# Mutating a minibinder against a hinge domain protein

The target is a ubiquinol-cytochrome c reductase hinge domain-containing protein from Bacillariophycidae, and the sequence used here may be just one domain of it. The site is mostly helical, with some loop residues, and mixes charged, aromatic and aliphatic side chains.

Target sequence: MEDDEPVDKMADIRKSCVPNCPKPLANYEACKNRIKNKPGASCEIWYYELHHCVDKCVAPKIFAATKE

Starting binder, 94 residues: SDKKLIEEMEKIAKKLVSSKKGSKVAHIALIILDGANGLISRKSLIKYLEERKEEEKDRKKIVKALDEYIELVKKRKASKKEALKIMKLIKKLN

All structures and outcomes here come from computation, and none was measured in an experiment. Each round makes one mutation in the template, meaning the best binder design so far.

## Round 1

What does p.His27Asp, in helix 2, do to the starting design?

The variant scores below the template and is dropped. Aspartate puts a negative charge in place of an imidazole ring, but neither design can be placed reliably on the target, so contacts cannot explain the result.

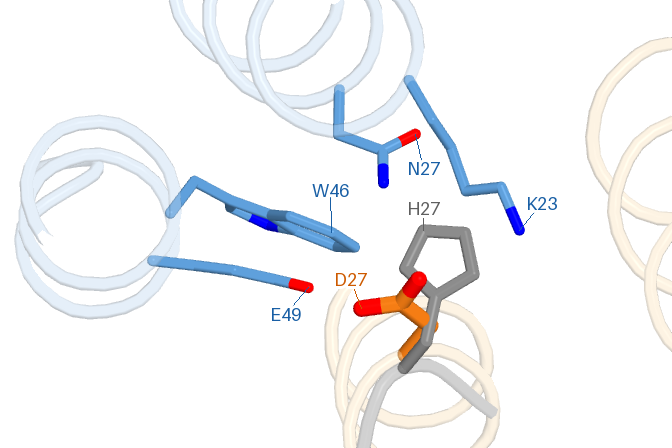
Close-up of p.His27Asp with the old binder overlaid on the new pose, showing the old side chain in gray, the new one in orange, and target Lys23, Asn27, Trp46 and Glu49 in blue. These views use one predicted model apiece and draw its polar contacts as dashes; the text follows the consensus of the predictions, so the two can differ.

## Round 2

How does helix 2 take an aromatic ring, with p.Leu30Tyr?

It scores below the template, so leucine stays. Tyrosine is bulkier and more polar, but with both poses uncertain, neither property can be tied to the outcome.

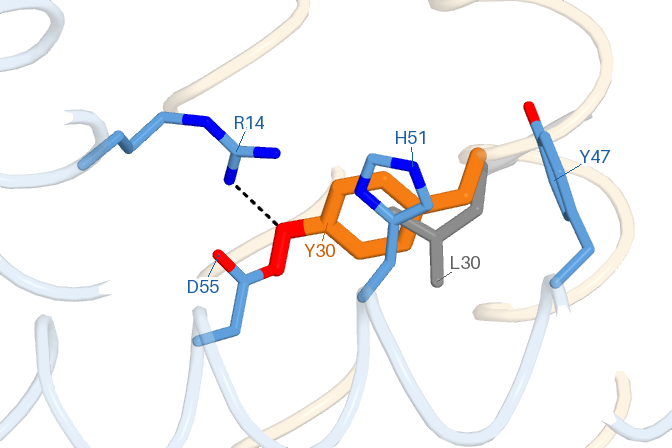
The p.Leu30Tyr site, with the old binder overlaid on the new pose, near target Arg14, Tyr47, His51 and Asp55.

## Round 3

What follows from shortening a helix 1 side chain with p.Val17Ala?

The mutant scores below the template and is set aside. Alanine offers less hydrophobic surface than valine, though without a dependable pose for either design the cause remains open.

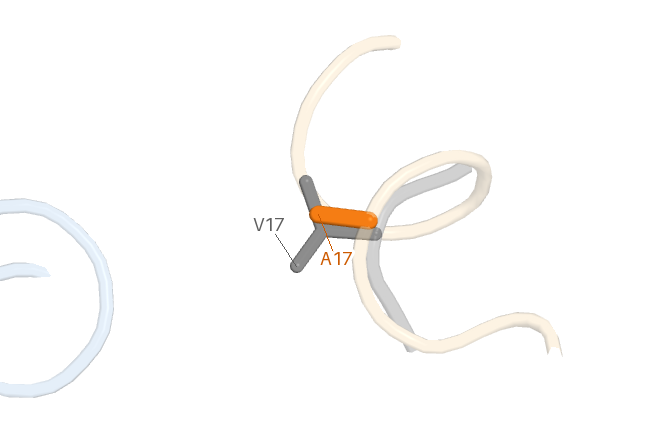
The p.Val17Ala site, with no target residue near enough to draw.

## Round 4

What happens when p.Arg52Ala removes a long, positive side chain from helix 3?

The modelled interface improves, and this variant becomes the template. The binder now has a well-defined pose, in which Ala52 only grazes target Tyr47. Since alanine contributes so little contact, the gain probably comes from removing arginine's bulk or charge.

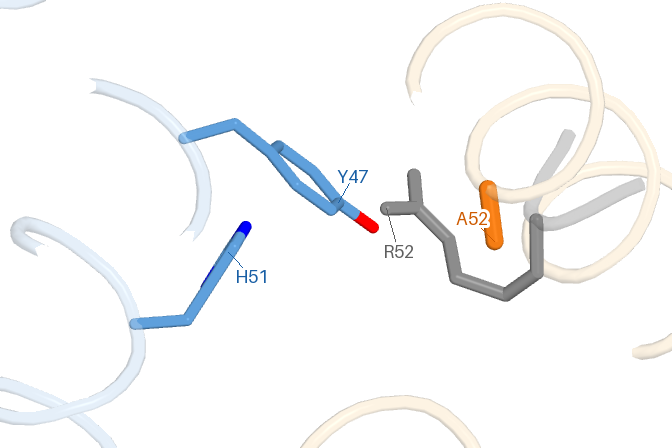
The p.Arg52Ala site beside target Tyr47 and His51.

## Round 5

How does a purely hydrophobic side chain fare in helix 2, with p.His27Leu?

The modelled interface deteriorates sharply, and histidine is kept. In the template, His27 rests against target His51 and makes a backbone hydrogen bond to target Asp55. With leucine, no reliable pose remains. This polar patch seems to suit a ring that can both pack and hydrogen bond, which also fits the result with aspartate.

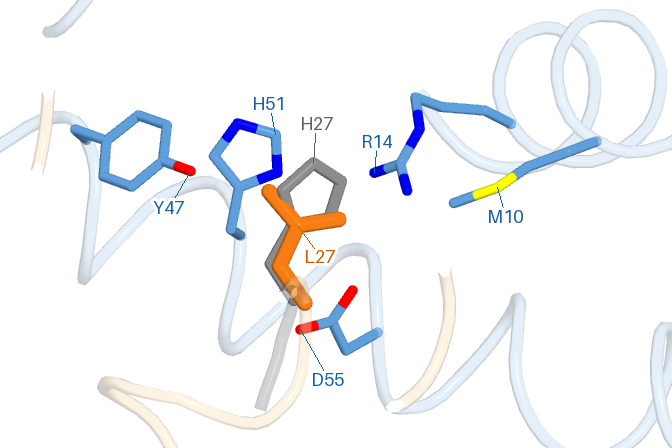
The p.His27Leu site among target Met10, Arg14, Tyr47, His51 and Asp55.

## Round 6

What does reversing a loop charge with p.Lys24Glu do?

The variant scores level with the template, which stays. Both side chains lie against target Tyr48, and binder Ser23 gains a hydrogen bond to target His52 without net benefit. The sign of the charge appears to matter little here.

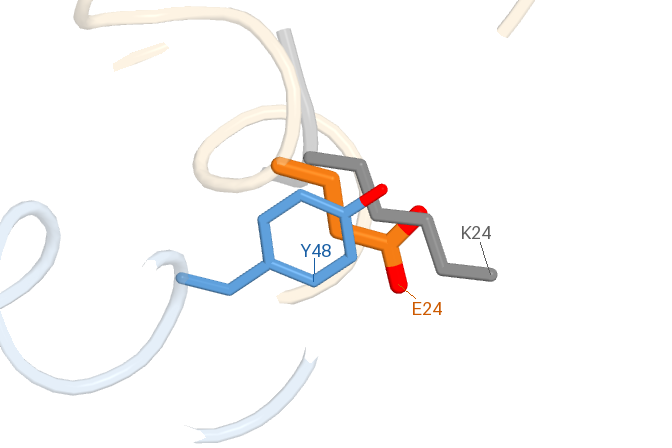
The p.Lys24Glu site next to target Tyr48.

## Round 7

What comes of enlarging a helix 1 side chain with p.Ala13Leu?

The modelled interface holds steady, and alanine remains. Either residue contacts target Phe63. Binder Leu39 gains contact with target Thr66 and binder His27 a hydrogen bond to target Asp55, but binder Leu33 loses target Phe63. The extra bulk may simply redistribute the packing.

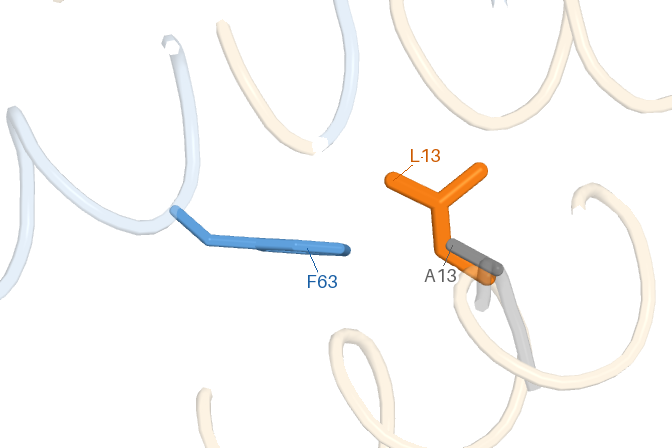
The p.Ala13Leu site beside target Phe63.

## Round 8

How does the design respond to a new charge in helix 5, from p.Leu84Arg?

It scores about the same, and the mutation is not kept. Neither residue makes a lasting contact with the target, which probably explains the indifference. Binder His27 loses its backbone hydrogen bond to target Asp55 at no evident cost.

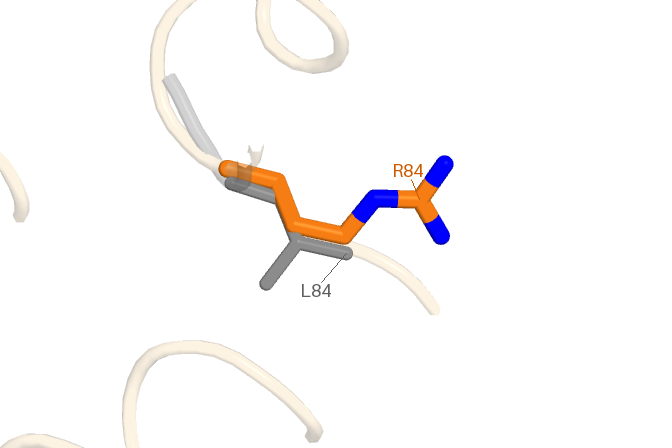
The p.Leu84Arg site, with no target residue within drawing range.

## Round 9

What is the effect of trading an acid for a branched hydrocarbon in helix 3, with p.Glu55Ile?

The result is on a par with the template, so glutamate stays. Glu55 forms a salt bridge with target Lys32, hydrogen bonds to target Tyr28, and lies against that ring and target Tyr47. Isoleucine instead contacts target Glu44, Tyr47 and Tyr48.

Elsewhere, binder Leu39 gains contacts with target Lys9 and Met10, while binder Ile40 and Tyr48 lose theirs with target Asp8. Gains and losses plausibly cancel.

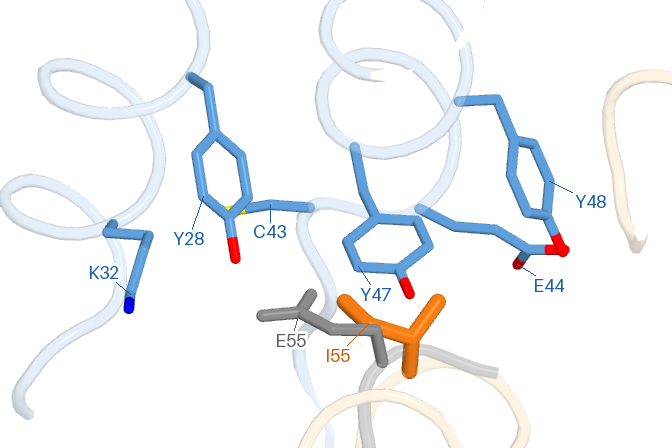
The p.Glu55Ile site with target Tyr28, Lys32, Cys43, Glu44, Tyr47 and Tyr48.

## Round 10

What happens when p.Asn37Ala takes an amide out of helix 2?

This variant scores above the template and replaces it. Asn37 sat against target Thr66, which alanine only brushes. Binder Ile6 now reaches that threonine, and binder His27 packs against target Asp55, exchanging its backbone hydrogen bond there for a side-chain one. A small, helix-favoring residue may let the binder seat better.

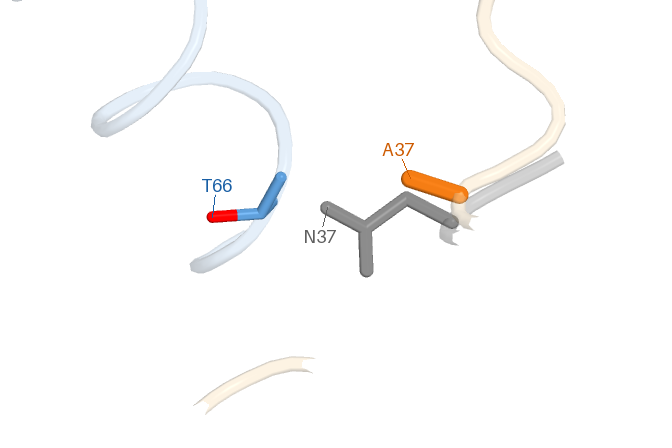
The p.Asn37Ala site next to target Thr66.

## Round 11

How does p.Ala52Lys, in helix 3, compare with the template?

The modelled interface deteriorates, so Ala52 is retained. Where alanine hardly met the target, lysine hydrogen bonds to target Tyr47 and His51. Binder Val17 also gains contacts, but binder His27 loses target Tyr47, binder Leu30 loses target Phe63, and binder Leu39 loses its backbone pairing with target Lys9.

Taken with the original arginine, this suggests that a long, positive side chain here disturbs the wider fit, even when it makes bonds of its own.

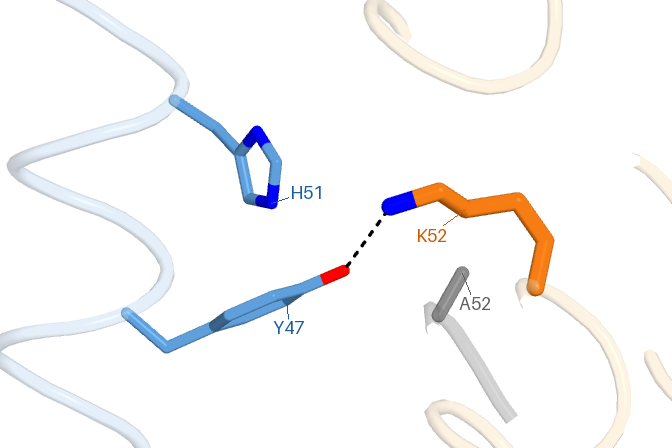
The p.Ala52Lys site beside target Tyr47 and His51.

## Round 12

What does removing a helix 1 charge with p.Lys14Leu do?

The variant scores much like the template, which is kept. Both residues lean on target Phe63, so lysine's methylene chain probably already supplies the packing that leucine offers. Binder Val17 gains contact with target Asp55, while binder His27, Leu30 and Lys57 lose some packing.

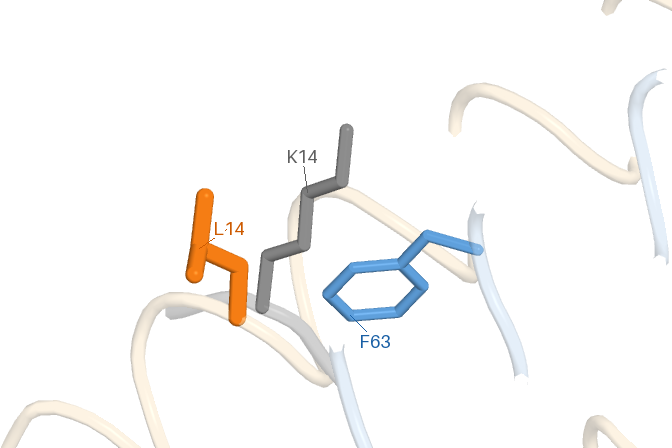
The p.Lys14Leu site next to target Phe63.

## Round 13

What results from cutting a helix 2 side chain back to a methyl group, with p.Leu30Ala?

The design scores far below the template and is discarded. Leu30 spans target Asp55, Ala59, Ile62 and Phe63, a largely hydrophobic stretch of helix, and the alanine variant has no trustworthy pose. Alanine is presumably too short to cover this surface. As tyrosine also lost ground in the starting design, a medium aliphatic side chain looks best suited.

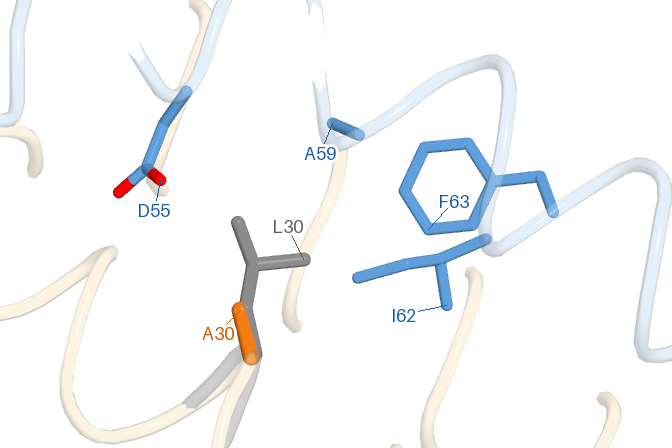
The p.Leu30Ala variant overlaid on the earlier design's pose, with target Asp55, Ala59, Ile62 and Phe63.

## Round 14

How does an aromatic ring fare in a loop, with p.Lys24Phe?

The modelled interface neither improves nor deteriorates appreciably, and lysine stays. Phenylalanine keeps the contact with target Tyr48 and adds target Ile45. Losses elsewhere may offset this, including the backbone bond from binder Leu39 to target Lys9 and the hydrogen bond from binder Glu56 to target Tyr48.

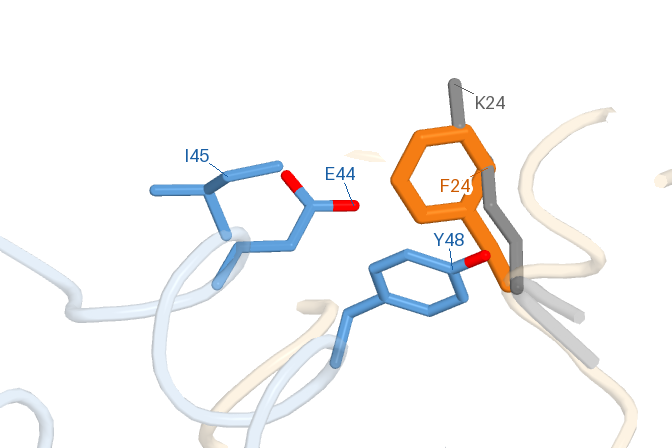
The p.Lys24Phe site near target Glu44, Ile45 and Tyr48.

## Round 15

What about a short, branched side chain at the same loop position, p.Lys24Val?

It scores alongside the template and is not adopted. Valine touches target Tyr48 as lysine does, and contacts shift elsewhere with no net effect. Positive, negative, aromatic and aliphatic residues all reach this tyrosine, suggesting that the contact demands no particular chemistry.

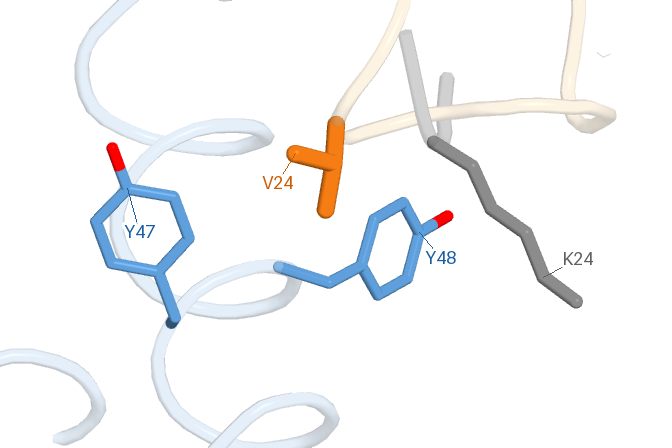
The p.Lys24Val site beside target Tyr47 and Tyr48.

## Round 16

What does p.Ala26Pro do in helix 2?

The modelled interface deteriorates severely, so alanine remains. Both residues merely skim target Asp55, but neighboring binder His27 loses its hydrogen bonds to target His51 and Asp55 and its packing against target Tyr47. New contacts from binder Val17 and Lys24 do not make up the loss. Proline lacks an amide hydrogen and restricts the backbone, so it probably distorts the helix that positions His27.

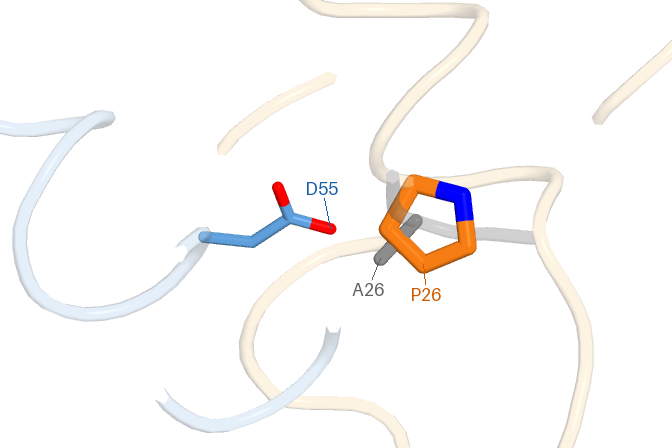
The p.Ala26Pro site next to target Asp55.

## Round 17

What follows when p.Asp34Ser exchanges a helix 2 carboxylate for a hydroxyl?

The variant scores above the template and is carried forward. Asp34 lay against target Met10 and Ile62, which serine touches only lightly. Binder Ile31, Ala37 and Leu39 gain packing against target Met10, Thr66 and Lys9 respectively, though binder Ile6, His27 and Leu30 lose some. The likely benefit is no longer holding a charge against hydrophobic side chains, where it is poorly solvated.

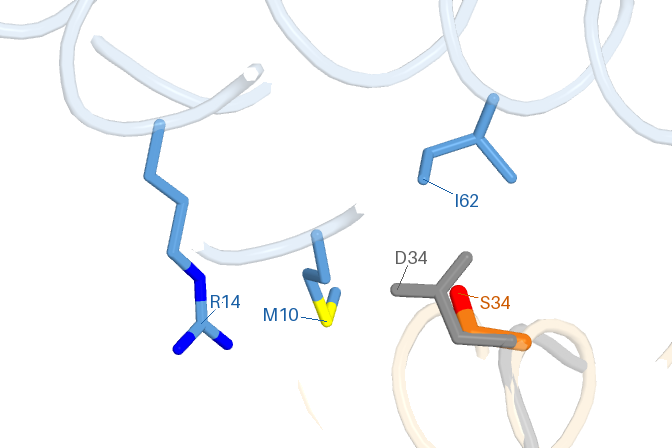
The p.Asp34Ser site among target Met10, Arg14 and Ile62.

## The best design and what the target wants

The best design combines p.Asp34Ser, p.Asn37Ala and p.Arg52Ala. It scores far above the start, and its interface is predicted with confidence.

Final binder: SDKKLIEEMEKIAKKLVSSKKGSKVAHIALIILSGAAGLISRKSLIKYLEEAKEEEKDRKKIVKALDEYIELVKKRKASKKEALKIMKLIKKLN

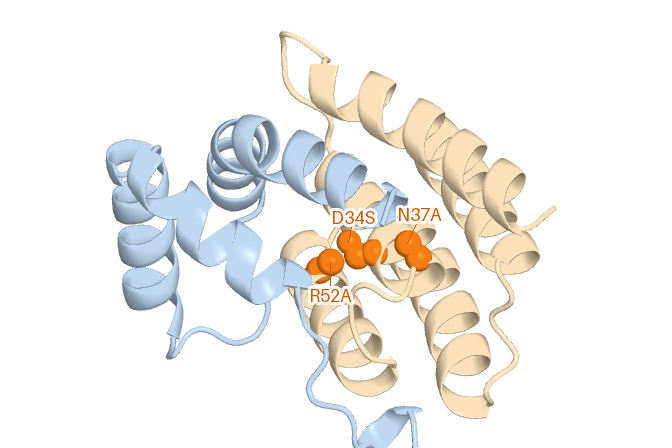
The final complex, with the target in pale blue, the binder in pale orange and the side chains that differ from the start as orange spheres.

The predictions favor two anchors on binder helix 2. His27 hydrogen bonds to target Arg14, His51 and Asp55, while the medium-sized, aliphatic Leu30 covers target Asp55, Ala59 and Phe63. Binder Ala13, Lys14, Val17 and Leu33 extend the packing around target Ala59, Ile62 and Phe63.

Further along, binder Leu39 and Ser41 pair with the target backbone at Lys9 and Val7, and binder Ser44 and Tyr48 hydrogen bond to target Asp8. These positions were not mutated, so their importance is untested. Binder positions 13, 14, 24, 55 and 84 accept the replacements tried without clear gain.

At binder positions 34, 37 and 52, the predictions favor small, uncharged residues, which seem to let the surrounding contacts form. They disfavor a carboxylate at 34, a long positive side chain at 52, proline at 26, and every replacement tried for His27 or Leu30.